Target, a DUF1076 domain-containing protein from Enterobacteriaceae: MPGLISYVSSASFVNEMMELRQQVMEGQIGGFLLGGERVRVSYMPDTGRFLAESEGRGRVYAELLNIAFNDGVNVLRNRILSALPGMGGRNSLQEKISECAFTVDIEKLQCPGDALQCPITLEQPENGVFIKNSGNSAVCTLFDSVSFSHLVREGGVHPLTRETITPSMIVKPEDCIFDSSKGNFIIKDG

Starting antibody Fv: VH: QVQLQQSGAELVKPGASVKISCKASGVTFTSSNFNWVKQRPGKGLEWIGQIIPLTGITNYNGKFKGKATLTADKSSSTAYMQLSSLSSEDSAVYFCARGLSDKGGPGTGYWGQGTSVTVSS VL: DIQMTQTTSSLSASLGDRVTISCRASQDVFELLNWYQQKPDGTVKLLIYYAKKLQSGVPSRFSGSGSGTDYSLTISNLEQEDIATYFCQQLNKLPRTFGGGTKLEIK

Predicted structure:
Amino acid sequence: MPGLISYVSSASFVNEMMELRQQVMEGQIGGFLLGGERVRVSYMPDTGRFLAESEGRGRVYAELLNIAFNDGVNVLRNRILSALPGMGGRNSLQEKISECAFTVDIEKLQCPGDALQCPITLEQPENGVFIKNSGNSAVCTLFDSVSFSHLVREGGVHPLTRETITPSMIVKPEDCIFDSSKGNFIIKDG
Amino acid sequence: QVQLQQSGAELVKPGASVKISCKASGVTFTSSNFNWVKQRPGKGLEWIGQIIPLTGITNYNGKFKGKATLTADKSSSTAYMQLSSLSSEDSAVYFCARGLSDKGGPGTGYWGQGTSVTVSS
Amino acid sequence: DIQMTQTTSSLSASLGDRVTISCRASQDVFELLNWYQQKPDGTVKLLIYYAKKLQSGVPSRFSGSGSGTDYSLTISNLEQEDIATYFCQQLNKLPRTFGGGTKLEIK
């Protein structure tokens, strides 16, 4: 299933699944290839439910569509990533949050008070974690560690950028410094 | 006992409009889609379009876009097709059919008796 | 548009015969294909859905087969009431095109 893992992890996965779901619901298409396997999907207007079917190896993809279309695309993503041995994307994120969480000390952070406001809680956290705004950004945001852990458990995306959260985005407080010219926390070696 | 009862035959002049009804009984009206099909004498079947009464979503064969308009009235369990700007090429039997795109199940694949439309100059 | 071709427009057979009616799609329709019977009085009913599944109330002498682009309807032990025109229809994509029909006559 390397193709499935790669596809589920792609940035376009959610959009592609949502567009396909809409097309099936509107009657635009009923059968197609998913992961090289033949799948058929129907929509039942009276229940609002979808039924995906296939044979042989395609049954895996049909069941994945049944979850994605009826329960939610993010539910499917989280189930697949959570079930992979050694992959544990959400488990890996939880571990990284625990490693990088710290007790917030305003004297050590040397920043304006409004830079300490968590975007989720709108309060200054007692226990925080720095999250890069994207994988390619040196800019970091302080979050309440418990609230961010809950967001990750529910399969959420970065609240400010709407990007997929990766372990490399979760950074230790000693790697961050407040840049008064930008008004943001940044990665020191940037 | 699913039944789709269509309105009676129509004799109309060129340029007029006609509205054909299709009343469903023996099924929940909103639980499936309704399709319309044209059959000219000596010709095969042509799919005109479909409507999903629950959502109001319609899909048309491009050939019939602008010619046919599909509506549904949930309160009377009736689907409608209006044909506009009639010409001799519109003379045909028109069928409604329930659940053609469904995967099977109660009340799928039933057809109305057909409605003859004759456009005469 | 997906084109549906029934190359045999008319077919004659004797009572008790086994007849096969073919339907070809211009592209894969993923077994989303129905077979319909239109009696001489014009009434239409569904015989086979999803290429192979027999509709409730249809005699077991009717069966469907095929996959991809090639599909068939088979009538075993032909009976007088089977005089009709038979149409295939693909349901994979819009528009939901029909084959041209195959008229079945009894000798």

The site comprises a helix end (target residues 22–26), a loop (27–30), strands (31–32 and 38–44) and the loop residues Pro45 and Asp46. Numbering is sequential along each chain. All structures and binding outcomes here are computed predictions, and none comes from an assay. Each design is compared with the parent sequence, the best one so far.

What does light-chain F30Q do?

Result: The swap is expected to reduce affinity greatly. Phe30, in CDR-L1, lies against target Gly31, Phe32, Leu33 and Arg38. With glutamine, no reliable binding pose emerges, perhaps because a polar amide cannot replace the ring's broad nonpolar surface.

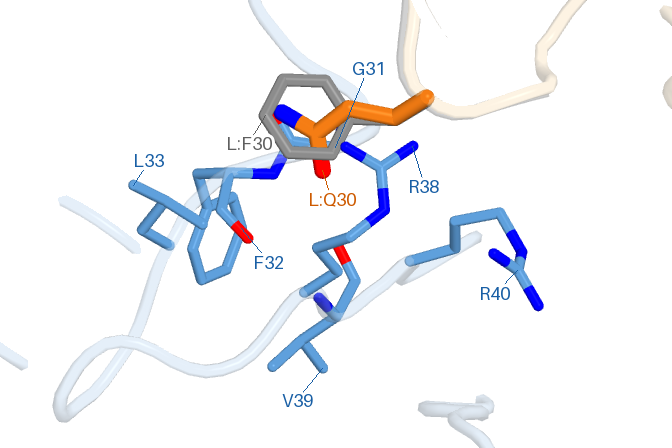
Light-chain F30Q overlaid on the parent pose near target Phe32 and Arg38, with old side chains gray, new ones orange and target residues blue. The close-ups each come from a single predicted structure, whose polar contacts are dashed; a bond that most other predictions lack is treated as absent in the text.

What happens when heavy-chain S32D joins light-chain F30S, E31S and R96K?

Result: A large reduction in affinity is expected, and the pose becomes uncertain. The design gives up the Phe30 ring, Glu31's salt bridge to target Arg40 and the arginine that hydrogen-bonds to the target Gly27 backbone. Heavy-chain Ser32 has no stable contact to lose. No single swap can be blamed.

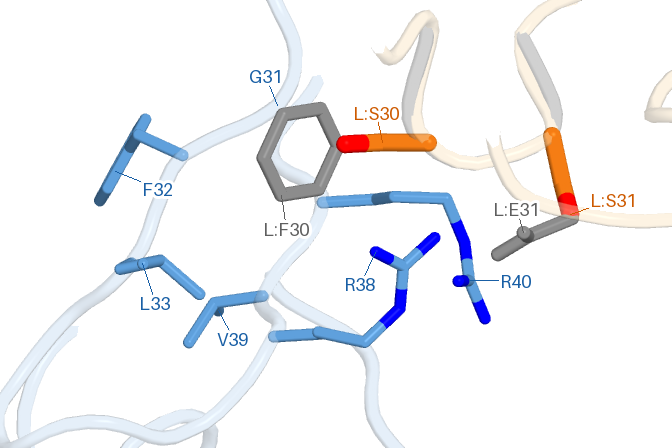
Light-chain F30S and E31S overlaid on the parent pose near target Phe32, Arg38 and Arg40.

How do light-chain L32I and N92I fare together?

Result: They are expected to reduce affinity sharply. In the parent, Leu32 rests on target Gly30 and Arg40, while Asn92 in CDR-L3 hydrogen-bonds to the Gly30 and Gly31 backbone. The design has no dependable pose. Isoleucine's inability to form side-chain hydrogen bonds may matter, as may its branching at either position.

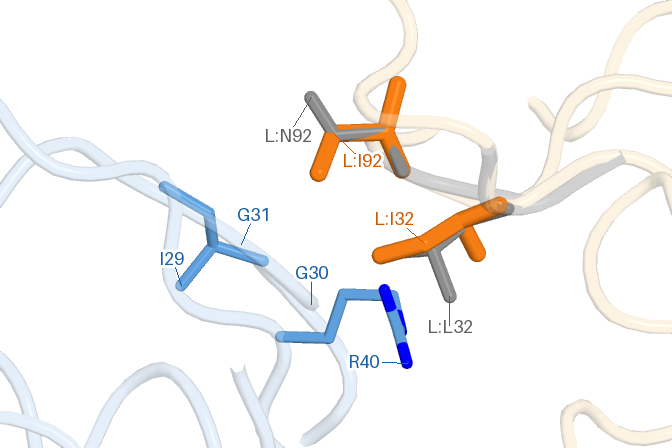
Light-chain N92I and L32I near target Gly30, Gly31 and Arg40.

What follows from light-chain D28Y?

Result: Expected affinity falls steeply. Asp28 forms a salt bridge with target Arg38, which neutral tyrosine cannot do. The model no longer settles on a pose, suggesting that this charge pair helps anchor CDR-L1.

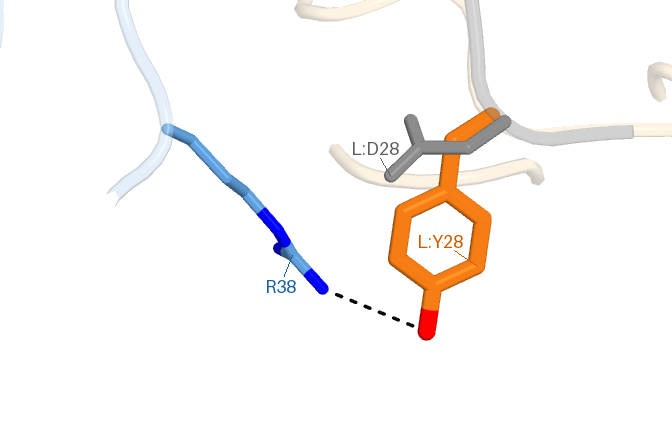
Light-chain D28Y beside target Arg38.

What is the effect of light-chain F30R?

Result: This swap is expected to reduce affinity greatly, with no trustworthy pose. Arginine removes the ring from the patch around target Phe32, and its positive charge may also be unwelcome near Arg38.

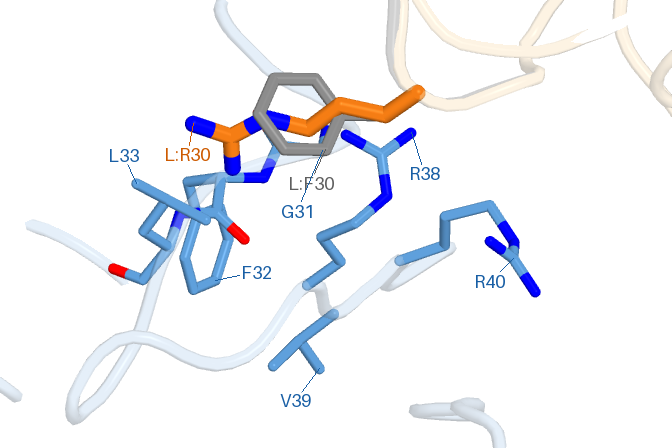
Light-chain F30R overlaid on the parent pose near target Phe32, Arg38 and Arg40.

What about heavy-chain K103H with light-chain F30W, Y50S and N92G?

Result: Much lower affinity is expected, and the binder cannot be placed with confidence. In the parent, Lys103 leans on target Met44 and Tyr50 only grazes Ser42. Tryptophan may crowd the Phe30 site, and glycine removes Asn92's amide, but these effects cannot be separated.

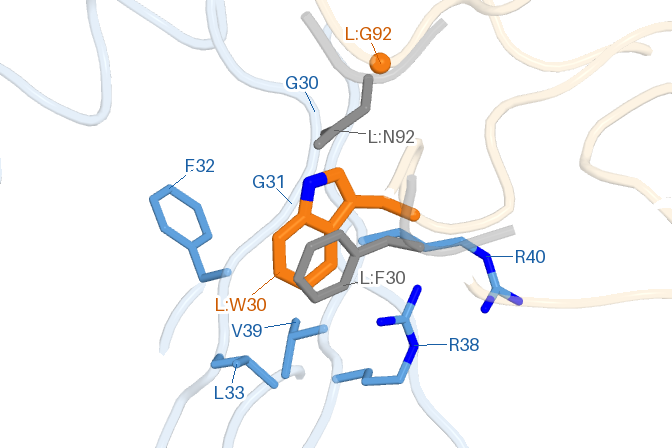
Light-chain F30W and N92G near target Gly30, Gly31, Phe32 and Arg38.

What does light-chain Y50W do?

Result: Affinity is expected to stay about the same. Where tyrosine in CDR-L2 skims target Ser42, tryptophan lies against Ser42 and Glu53. Extra bulk on this polar surface apparently earns little, and the parent stands.

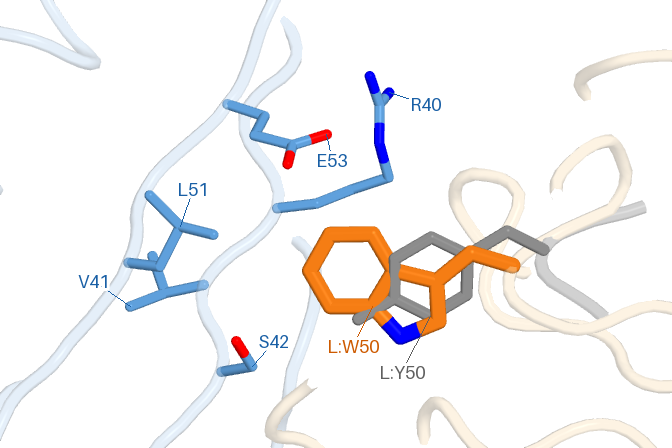
Light-chain Y50W near target Ser42 and Glu53.

How does light-chain L94V fare?

Result: It is expected to enhance affinity. Leu94 sits against target Gly27 and Gln28, whereas Val94 makes a backbone-to-backbone hydrogen bond with Gln28. The shorter side chain may let the loops approach more closely. This design becomes the parent sequence.

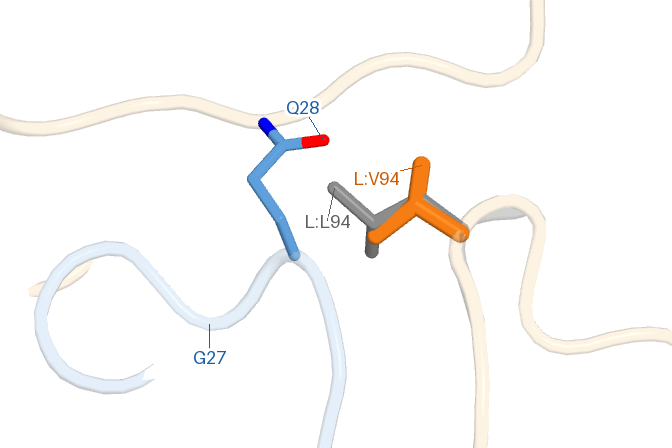
Light-chain L94V beside target Gly27 and Gln28.

What happens with heavy-chain I52R and light-chain L32H?

Result: The pair is expected to enhance affinity. In CDR-H2, Ile52's contact with target Pro45 gives way to a hydrogen bond from Arg52 to the Met25 backbone, plausibly suiting the exposed carbonyls at a helix end. His32 keeps leucine's contacts with target Gly30 and Arg40. Heavy-chain Ser31 leaves target Asp46, and light-chain Lys93 loosens from Ile29. Neither swap is isolated, and both carry forward.

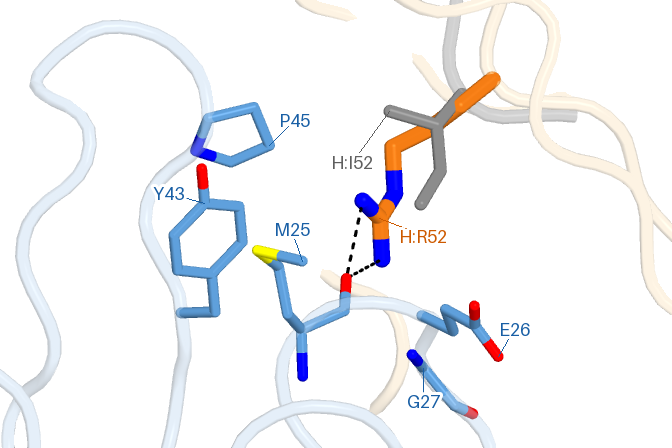
Heavy-chain I52R near target Met25 and Pro45.

What comes of heavy-chain I57R and P106Y with light-chain Y50D and K93R?

Result: Enhanced affinity is expected, and all four enter the parent sequence. Arg57 turns a nonpolar contact with target Glu26 into a salt bridge. Replacing residues with no stable contact, Tyr106 in CDR-H3 covers target Gly27 and hydrogen-bonds to the Val41 backbone, and Asp50 pairs with Arg40. Where Lys93 only brushes the target, Arg93 rests on Ile29 and hydrogen-bonds to the Gly31 backbone.

The pose also shifts. Light-chain Glu31 loses target Arg40, heavy-chain Leu54 leaves Pro45, and heavy-chain Gln50 takes over from Asn59 in bonding to the Glu26 backbone. Better charge pairing probably helps, but the gain belongs to the set.

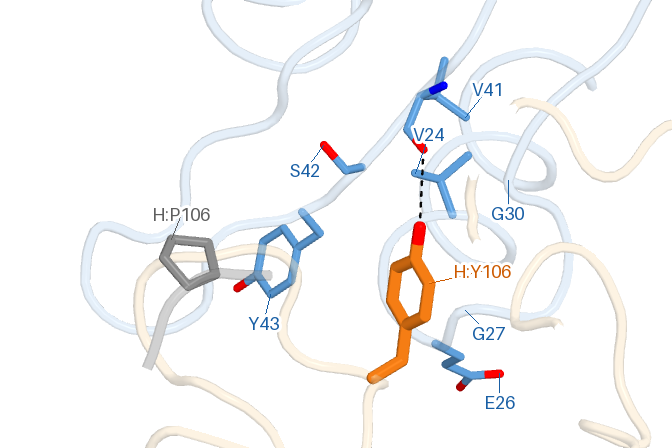
Heavy-chain P106Y near target Gly27 and Val41, with the old binder overlaid on the new pose.

What is the effect of heavy-chain G105S?

Result: Little change in affinity is expected. Gly105 has a backbone hydrogen bond with target Tyr43, while serine makes no lasting contact. A new bond from neighboring Tyr106 to the target Val24 backbone may compensate. The parent is kept.

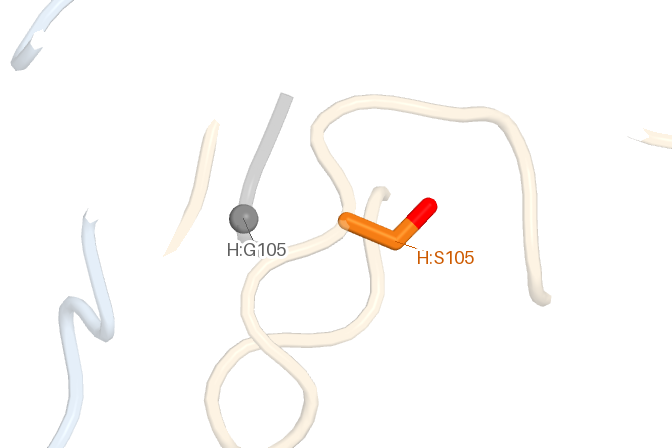
Heavy-chain G105S, with the old binder overlaid on the new pose and no target residue near enough to draw.

How do heavy-chain S101L and Y106W fare alongside light-chain D50P and N92R?

Result: They are expected to reduce affinity drastically, and no convincing pose remains. The design alters Ser101, whose backbone bonds to target Asp46, and removes Tyr106's hydroxyl, Asp50's charge and Asn92's amide. Any of these changes could contribute.

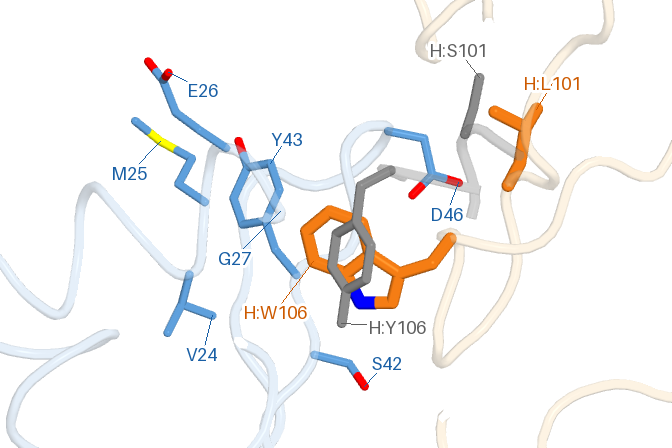
Heavy-chain Y106W and S101L near target Gly27, Tyr43 and Asp46.

What does light-chain R93Y do?

Result: A large drop in affinity is expected. Tyrosine still touches target Ile29 but lacks arginine's hydrogen bond to the Gly31 backbone. In the heavy chain, Arg52's packing on target Met25 and Ser101's bond to Asp46 disappear, although Asn59 gains hydrogen bonds. Arginine's reach may help hold the whole arrangement in place.

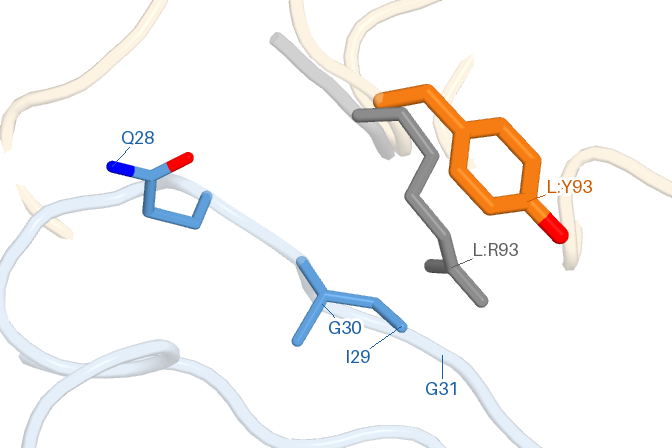
Light-chain R93Y near target Ile29 and Gly31.

What follows from heavy-chain R57L?

Result: The swap is expected to reduce affinity. The salt bridge to target Glu26 dwindles to a glancing contact, and new Tyr106 bonds to the target Val24 and Tyr43 backbone do not make up for it. This suggests that the charge at position 57 is useful in itself.

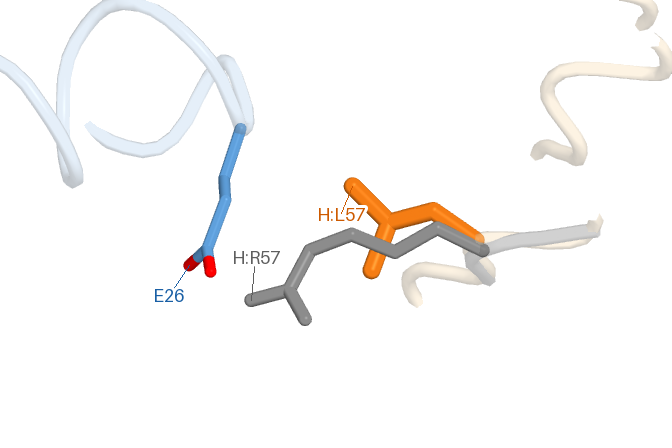
Heavy-chain R57L beside target Glu26, with the old binder overlaid on the new pose.

What happens with light-chain F30L?

Result: Reduced affinity is expected. Leucine keeps the contacts with target Gly31 and Arg38 and the backbone hydrogen bond to Arg40, and now also packs against Arg40, but loses Phe32. A smaller nonpolar group seems to fill this site only partly.

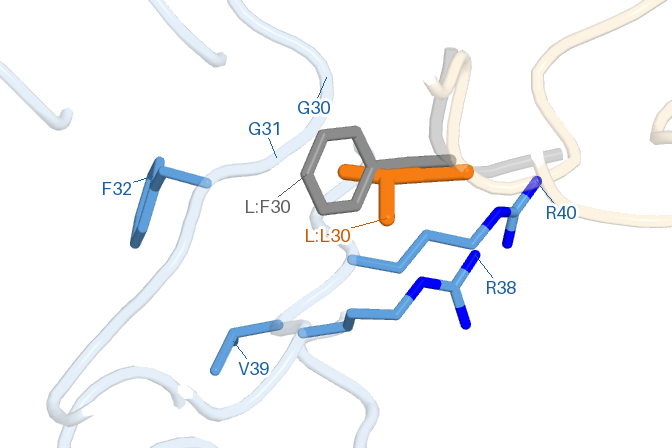
Light-chain F30L near target Gly31, Phe32, Arg38 and Arg40.

The best design carries heavy-chain I52R, I57R and P106Y with light-chain L32H, Y50D, K93R and L94V. Its predicted affinity is far better than the start's, and its interface is modelled with moderate confidence.

Final sequences: VH: QVQLQQSGAELVKPGASVKISCKASGVTFTSSNFNWVKQRPGKGLEWIGQIRPLTGRTNYNGKFKGKATLTADKSSSTAYMQLSSLSSEDSAVYFCARGLSDKGGYGTGYWGQGTSVTVSS VL: DIQMTQTTSSLSASLGDRVTISCRASQDVFEHLNWYQQKPDGTVKLLIYDAKKLQSGVPSRFSGSGSGTDYSLTISNLEQEDIATYFCQQLNRVPRTFGGGTKLEIK

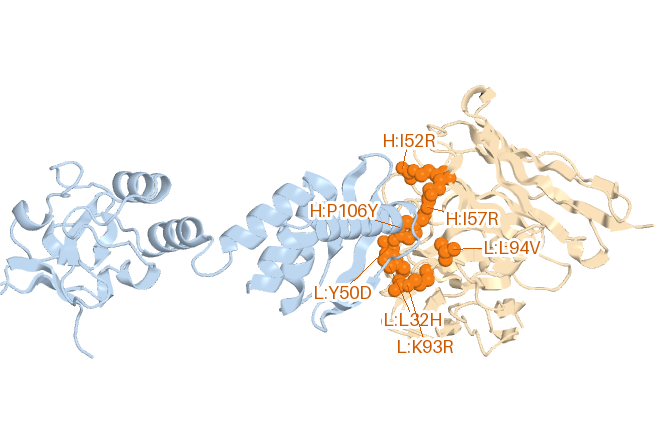
The final complex, with the target pale blue, the binder pale orange and side chains changed from the start as orange spheres.

The predictions favor complementary charges: light-chain Asp28 and Glu31 at target Arg38, light-chain Asp50 at Arg40, and heavy-chain Arg57 at Glu26. They favor phenylalanine at light-chain 30, against target Gly31 and Phe32, and a compact valine at light-chain 94.

The target's exposed backbone appears to suit hydrogen-bonding side chains: light-chain His32, Asn92, Arg93 and Arg96, and heavy-chain Tyr106. Of these, only Arg93 is tested alone. The predictions argue against polar or smaller residues at light-chain 30, tyrosine at light-chain 28 or 93, and leucine in place of heavy-chain Arg57.